The target is a bacterial heme-binding protein, and the binder is a small helical protein.

Target sequence: MSGVVRADRAIAAVAQAAAEQGFAVAITVVDTAGVLVAFRRMDGCMVGPVDVSQKKARTAALFGMDSTDFGQVAQPGGAIYSIEHTNGGLISFGGGVTLRDADTLVGAIGVAGATTDADETLARAGAQAY

Starting binder sequence: DFLIRAIIRAIKAFEGNEEVQKYLKEIEKIIKSGDPSDFSKLKELQRKLLKALAKVGKFSPKQQEYAKEFISLLVQYIQEREQ

In silico complex, binder last:
């Protein structure tokens, strides 16, 4: 199954789950280098989540870790506090999740437009469907 | 060049932390060797380094400065090698 077909499947799973919960989100899938593979903006999704979903996905891909885990080192008091202003902007909170074949990183998915917790849960659902 | 100077400073700044030191030295070895067969390990070592840093309770100003400098350079180095 090609990477774009897998990305479309993950996006469909997120969009369905978001719609069932009454959320309109932006959904971004990137490869391991953080390069865009697929994107969907649900009808009703605000403008801000478009950029945020892309940065969440890119952060997870670049560092090989979920953006919520990246926050443990990038928030106040962490070793790399303020790194968010580098690399075109990074996101240190939930909603970016790695895509893996077993332990091997193959990309990342980012979701934005609901709450931070809902974005994270939706992103994990996308990763499970990938 | 800048990456090598940054990791040397980070290694010195974290002399008291064996786990952080371990991952910094593994990364340094790969960067200095330039062997493409080892580059696939860099992103996972970066992840392990960041997890080790998350366990540290307090950082001196130098530790934070050198960690930020090194990590910002390392992520770009890895990204360039993935293209």
């Amino acid at each position: 199954m090609s990477g774009v077909v897998r990305a479309d499947r993950a996006i469909a799973a997120v969009a369905q789950a978001a719609a069932e919960q009454g959320f309109a989100v932006a959904i971004t899938v990137v490869d391991t280098a953080g390069v865009l593979v697929a994107f969907r903006r649900m009808d009703g999704c605000m403008v801000g989540p478009v950029d945020v979903s892309q940065k969440k996905a890119r952060t997870a891909a670049l560092f090989g870790m979920d953006s919520t885990d990246f926050g443990q080192v990038a928030q106040p008091g962490g070793a790399i506090y303020s790194i968010e202003h580098t690399n075109g902007g990074l996101i240190s909170f939930g909603g970016g999740v790695t895509l893996r074949d077993a332990d091997t990183l193959v990309g990342a998915i980012g979701v934005a437009g609901a709450t931070t917790d809902a974005d994270e849960t939706l992103a994990r659902a996308g990763a499970q469907a990938y | 060049d800048f990456l090598i100077r940054a990791i040397i400073r980070a290694i010195k700044a974290f002399e008291g932390n064996e786990e952080v030191q371990k991952y910094l030295k593994e990364i340094e070895k790969i960067i200095k060797s330039g062997d493409p067969s080892d580059f696939s390990k860099l992103k996972e070592l970066q992840r392990k380094l960041l997890k080790a840093l998350a366990k540290v309770g307090k950082f001196s100003p130098k530790q934070q400065e050198y960690a930020k400098e090194f990590i910002s350079l390392l992520v770009q180095y890895i990204q360039e090698r993935e293209q």

Every structure and every binding outcome below was computed, and none was measured at the bench.

## Design 1: K43S/K51H/F59I

Binder K43, in helix 3, hydrogen-bonded through its side chain to the backbone of target T32 and A61 and packed on G64 and L105. K51, in the same helix, lay on target M65. F59, in the loop after it, covered target G78 and A79.

With K43S/K51H/F59I in place, the binder's engagement with the target was predicted to be impaired. The model placed none of the new side chains reliably. Serine is shorter than lysine and uncharged, so it may not have replaced K43's contacts, but the three mutations were not separated. The starting design stayed the best design so far.

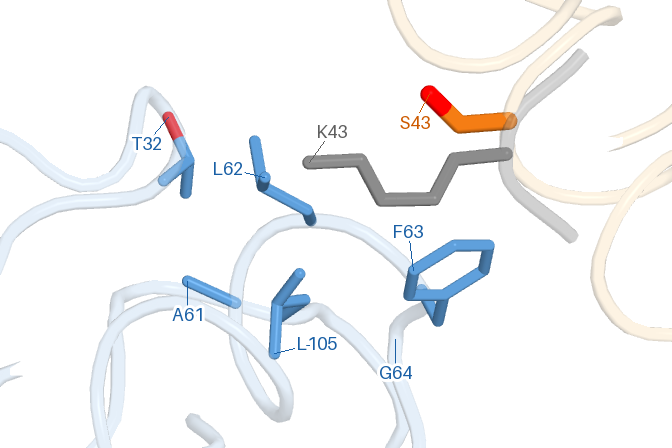
Close-up of K43S, with the old side chain in gray, the new one in orange, and target residues including T32, A61, G64 and L105 in blue. In every panel, a dashed line is a polar contact in that particular model; the text goes by what most predictions agree on, which may be fewer bonds.

## Design 2: K43E/Q46L

This design returned to K43 and added its helix 3 neighbor Q46, whose side chain hydrogen-bonded to the backbone of target L62 and packed on F63.

Binding with K43E/Q46L was predicted to be much poorer, and the starting design was kept. Neither new residue had a dependable position. A likely reason is that glutamate reversed the charge at 43, while leucine cannot make the side-chain hydrogen bond that Q46 made.

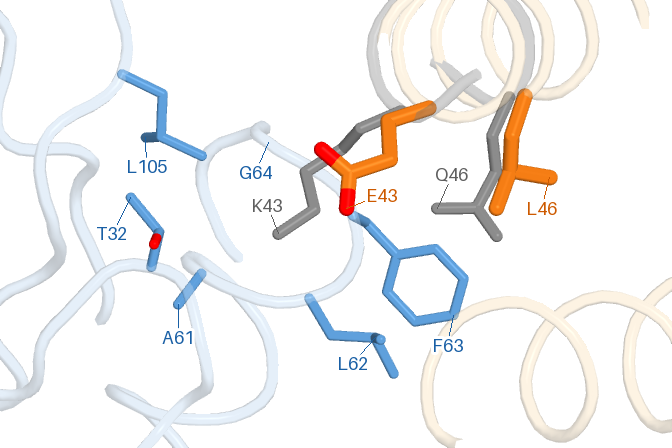
Close-up of K43E and Q46L beside target residues T32, A61, L62 and F63.

## Design 3: K68Q/V75Y

Both positions are in helix 4 of the binder. K68 packed on target I80, and V75 packed on target L62 and F63.

The predicted binding call for K68Q/V75Y was a large loss, so nothing was carried forward. The model could not settle either side chain. Tyrosine is much larger than valine and may have been too big for the space beside L62 and F63, though K68Q could also have contributed.

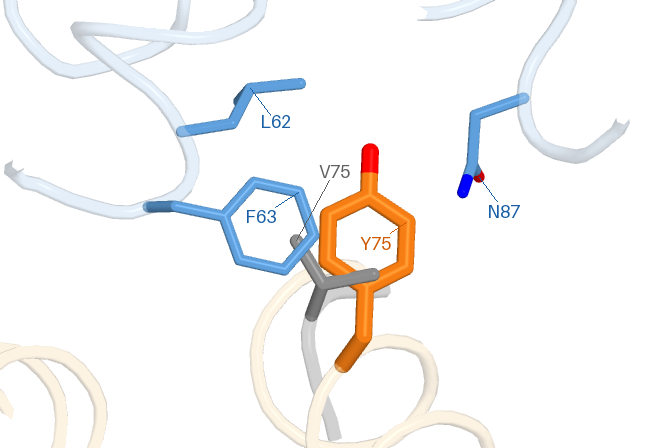
Close-up of V75Y near target residues L62, F63 and N87.

## Design 4: R47T/V75W/Q79V

R47, in helix 3, packed on target M65 but sat close to target R100, which has the same charge. V75 held its place against L62 and F63. Q79, further along helix 4, hydrogen-bonded through its side chain to the backbone of target A33 and packed on L62.

The R47T/V75W/Q79V variant was modelled as associating far less readily than the best design so far, which remained the starting design. No new contacts could be read with confidence. Removing the like charge at 47 did not rescue the design. Valine's inability to replace the Q79 hydrogen bond is one plausible cause among several.

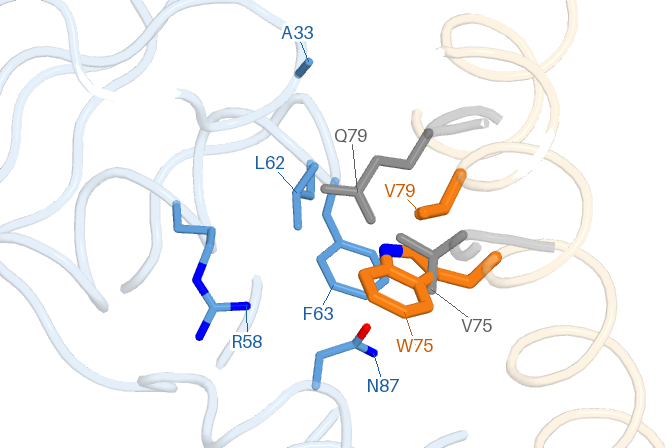
Close-up of V75W and Q79V near target residues A33, L62 and F63.

## Design 5: Q46E/F59K/Q76I

Q46 bonded to the backbone of target L62, and F59 covered G78 and A79. Q76, in helix 4, came only lightly near target N87.

In the Q46E/F59K/Q76I variant, the predicted interaction with the target was greatly weakened, and the starting design stood. The new side chains had no clear placement. Lysine probably suits the nonpolar contact at A79 less well than phenylalanine did, but the effect of each mutation is unknown.

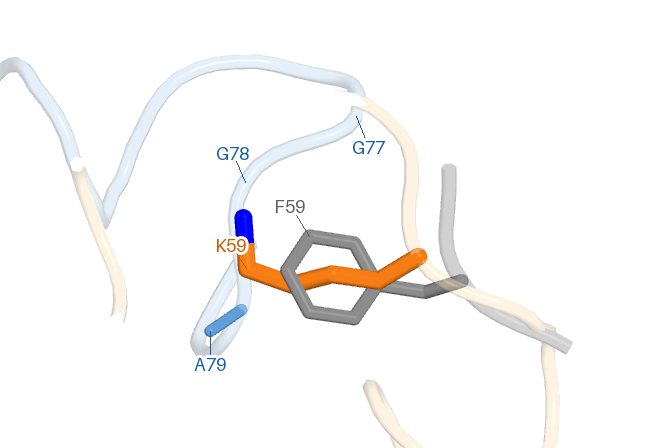
Close-up of F59K near target residues G77, G78 and A79.

## Design 6: A54E/V75K/E82Y

A54, in helix 3, made only slight contact with target Q72 and V73. V75 packed on L62 and F63. E82, near the end of helix 4, hydrogen-bonded to target T32 and packed on T32 and A33.

If the binder took on A54E/V75K/E82Y, its engagement with the target was predicted to be severely impaired. The starting design was retained. None of the three new residues could be positioned with certainty. Charged lysine was probably a poor replacement for valine beside nonpolar L62 and F63.

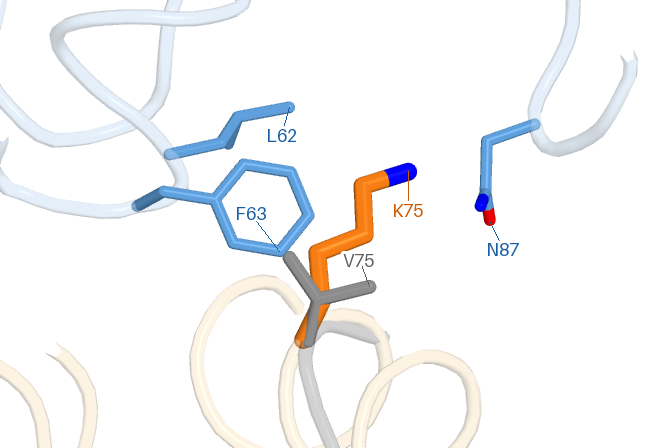
Close-up of V75K near target residues L62, F63 and N87.

## Design 7: L50Y/K68A

L50, in the middle of helix 3, packed on target F63, M65 and V73. K68, in helix 4, packed on I80.

With L50Y/K68A, binding to the target was expected to be much poorer, and the starting design was kept. The new contacts were too uncertain to interpret. Tyrosine is bulkier and more polar than leucine, which may not suit this nonpolar patch, while alanine gives up most of lysine's length at 68.

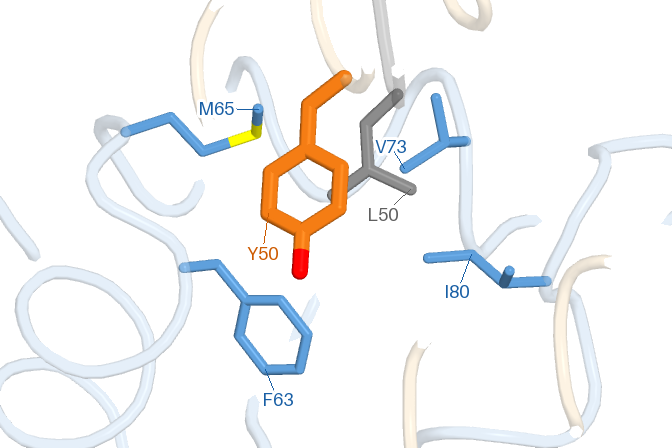
Close-up of L50Y near target residues F63, M65, V73 and I80.

## Design 8: R47Y/K51L/V75W

R47 and K51, both in helix 3, packed on target M65. V75 faced L62 and F63, as before.

The computed binding call for R47Y/K51L/V75W was a large loss, leaving the starting design in place. Again, the model gave no firm position for the new residues. V75W had now appeared with two different sets of partners and fared badly both times. That makes its bulk a suspect, but does not prove it the cause.

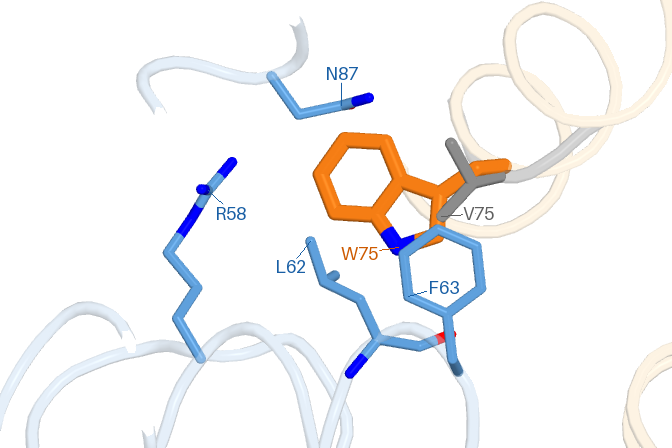
Close-up of V75W near target residues L62, F63 and N87, with the variant laid onto the earlier design's pose.

## Design 9: A54V/Q64E/E82I

A54 lightly touched target Q72 and V73. Q64, in helix 4, hydrogen-bonded through its side chain to the backbone of target G78. E82 bonded to T32 and packed on T32 and A33.

The A54V/Q64E/E82I variant was predicted to associate less readily than the starting design, which remained the best. The new side chains were not placed confidently. Isoleucine cannot replace E82's side-chain hydrogen bond, which may explain part of the loss.

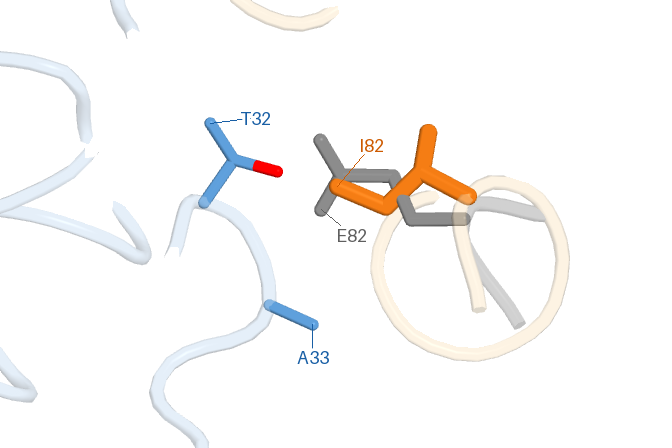
Close-up of E82I near target residues T32 and A33.

## Design 10: F14Y/K62A/E82Q

F14, in helix 1, and K62, in helix 4, had no steady contact with the target. E82 still bonded to T32 and packed on T32 and A33.

In the F14Y/K62A/E82Q variant, the predicted interaction with the target was strengthened, and all three mutations were carried forward. Q82 kept only the packing on A33, Y14 came lightly near A79, and A62 touched nothing. Elsewhere, K68 gained a hydrogen bond to S82 and packing on I83, and S72 also packed on I83. These gains lay away from the mutated positions, so the contacts do not show which mutation helped.

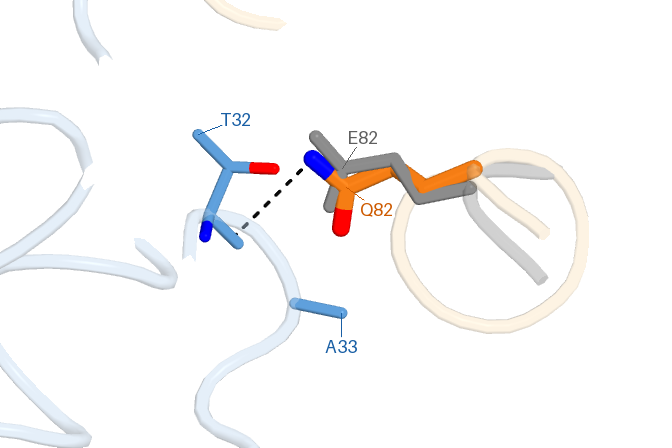
Close-up of E82Q near target residues T32 and A33.

## Design 11: L50Y/Q82F

L50 now packed on target F63 and M65, and Q82 on A33.

If the binder took on L50Y/Q82F, its engagement with the target was predicted to be severely impaired, so design 10 remained the best design so far. Neither aromatic residue had a reliable placement. L50Y had now failed with two different partners, consistent with tyrosine being a poor fit for this nonpolar patch, though Q82F may share the blame.

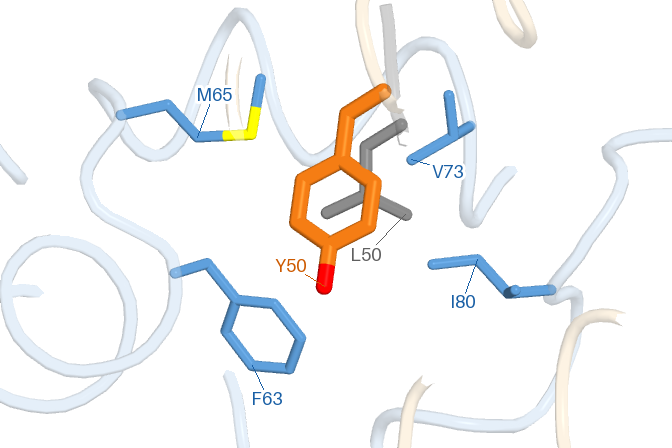
Close-up of L50Y near target residues F63, M65, V73 and I80.

## Design 12: I71S/V75T

I71, in helix 4, packed on target F63, I80 and I83. V75 packed on L62 and F63.

Binding with I71S/V75T was predicted to be much poorer, and design 10 was kept. The model left both new side chains unresolved. Both mutations put a hydroxyl group where the binder had been purely nonpolar, which probably weakened the packing.

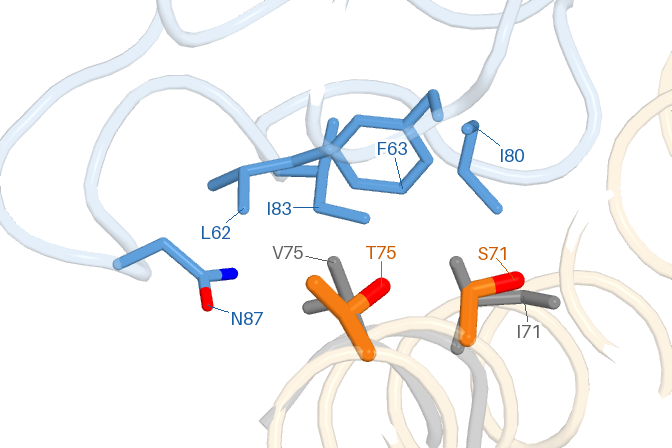
Close-up of I71S and V75T near target residues L62, F63, I80 and I83.

## Design 13: A54M

This was a single mutation. A54, in helix 3, had made only slight contact with target Q72 and V73.

The predicted binding call for A54M was a gain, and the mutation was carried forward. M54 packed on target M65, Q72 and V73. The longer, nonpolar side chain probably filled space that alanine had left empty. With nothing else changed, the predicted gain belongs to this mutation.

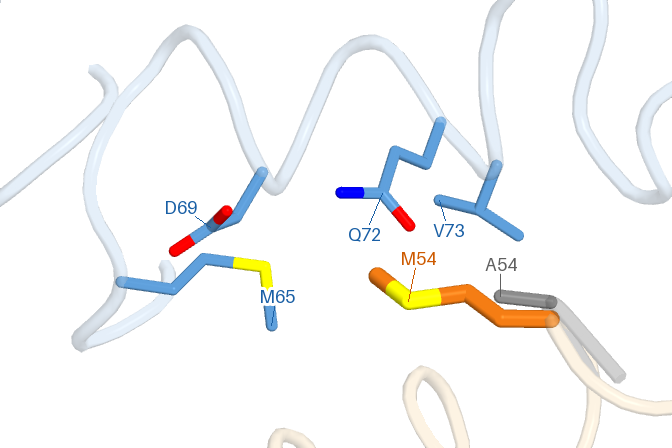
Close-up of A54M near target residues M65, D69, Q72 and V73.

## Design 14: L53V/M54Y/K68R

L53, in helix 3, packed on target A79. M54 packed on M65, Q72 and V73. K68 packed on I80 and I83 and hydrogen-bonded to S82.

The L53V/M54Y/K68R variant was modelled as associating far less readily than design 13, which stayed the best. V53 made only slight contact with A79, Y54 lost M65, and R68 kept only I80. S72 also lost its packing on I83 and its backbone hydrogen bond to N87, while K43 gained packing on L62 and G64. The shorter valine probably reached A79 less well, but all three mutations coincided with lost contacts.

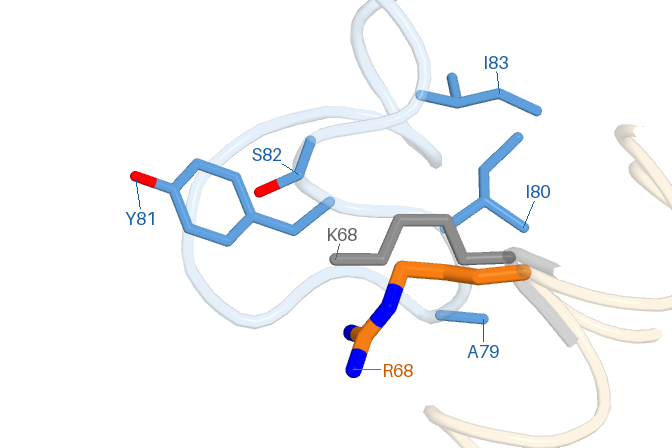
Close-up of K68R near target residues I80, S82 and I83.

## Design 15: K12E/A67M/V75A

K12, in helix 1, did not touch the target. A67, in helix 4, packed on target A79, and V75 on L62 and F63.

In the K12E/A67M/V75A variant, the predicted interaction with the target was strengthened, and the mutations were kept. M67 packed on I80 instead of A79, while A75 kept only F63. S72 gained side-chain hydrogen bonds to T86 and N87, and L50 lost V73. Methionine's greater length probably let it reach I80, but the gain cannot be assigned to one mutation.

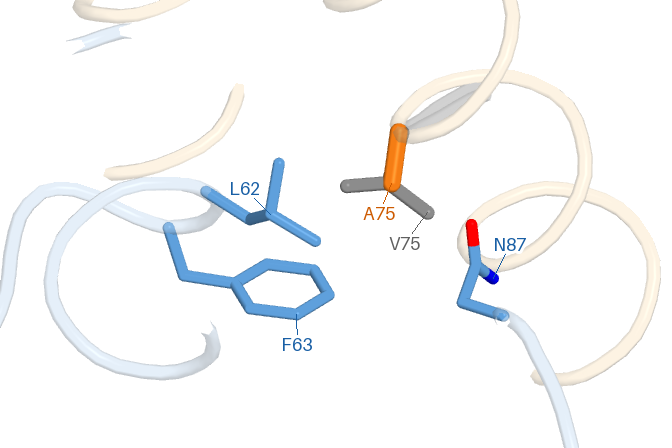
Close-up of V75A near target residues L62, F63 and N87.

## Design 16: F59P/E69D/S72A

F59 packed on target G78 and A79, and E69, in helix 4, touched nothing. S72 hydrogen-bonded to T86 and N87 through its side chain, bonded to N87 through its backbone, and packed on T86.

If the binder took on F59P/E69D/S72A, its engagement with the target was predicted to be enhanced, and this became the best design so far. P59 kept both of F59's contacts. A72 lost the side-chain hydrogen bonds but kept the rest. R47 gained packing on G64, L50 on F70, and M54 on D69, while Q64 lost A79 and K68 lost its bond to S82. With gains and losses mixed, the contacts do not single out a cause.

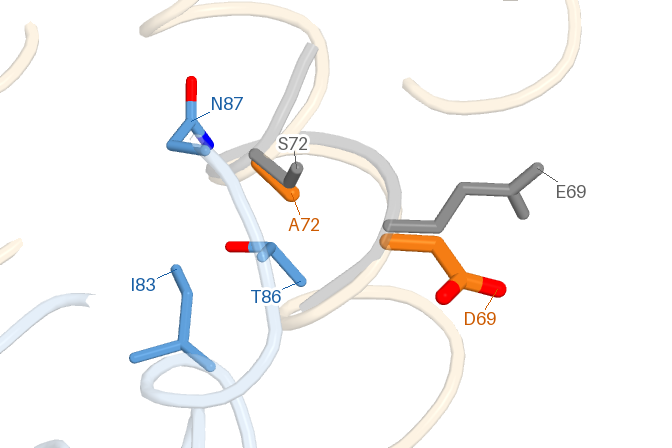
Close-up of E69D and S72A near target residues I83, T86 and N87.

## Design 17: D1S/S37N

D1, at the start of the chain, and S37, in a loop, had no steady contact with the target.

With D1S/S37N, binding to the target was predicted to be better, and both mutations were kept. Neither new residue touched the target. K43 gained packing on L62, and Q82 gained a side-chain hydrogen bond to the backbone of T32. How such distant mutations would produce these changes is not clear from the contacts.

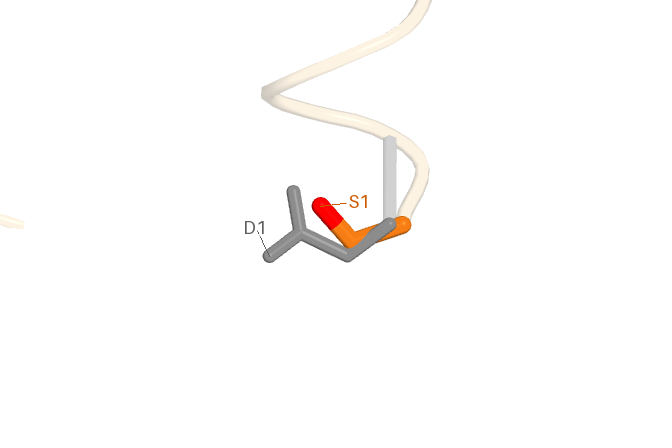
Close-up of D1S, with no target residue close enough to be drawn.

## The final design

Design 17 was the best overall, and its predicted binding was far better than that of the starting design.

Final binder sequence: SFLIRAIIRAIEAYEGNEEVQKYLKEIEKIIKSGDPNDFSKLKELQRKLLKALMKVGKPSPAQQEYMKDFIALLAQYIQERQQ

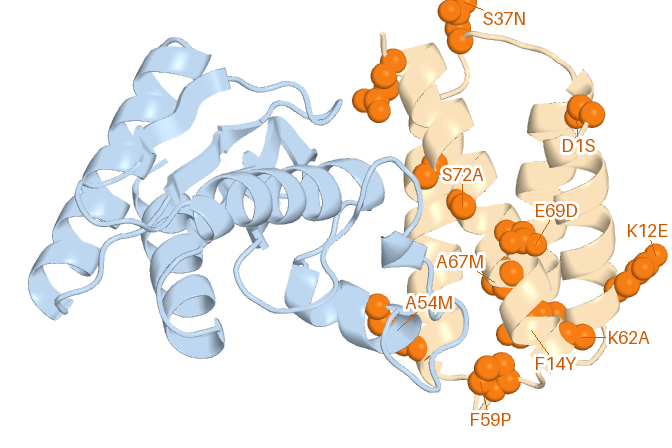
The whole final complex, with the target in pale blue, the binder in pale orange, and the side chains that differ from the start shown as orange spheres.

## What this target wants from a binder

The predictions favor a binder that lays helices 3 and 4 across the target, with nonpolar side chains at the center and hydrogen-bonding ones around them.

At the center, L50 and I71 meet target F63, I80 and their neighbors. Tyrosine at 50 and serine at 71 appeared only in losing designs. Position 54 gives the clearest lesson, because A54M was tested alone: a long, flexible, nonpolar side chain is favored there. Position 75 seems to want something small and nonpolar. Valine and alanine both served in leading designs, while tyrosine, tryptophan, lysine and threonine appeared only in losing ones.

Around the center, K43, Q46, Q64 and Q79 use their side chains to hydrogen-bond to the target's backbone, and every replacement tried at these positions came in a losing design. K68 also looks worth keeping, since glutamine, alanine and arginine all accompanied losses. At 82, glutamine is favored over tyrosine, isoleucine or phenylalanine. At 59, phenylalanine and proline both held the contact with G78 and A79, while isoleucine and lysine came with losses.

The predictions therefore advise against bulky aromatics at 50 and 75, charge at 75, and the loss of the side chains that bond to the target's backbone. Except at 54, these mutations were always tested in combination, so each remains a strong hint, not a proven rule.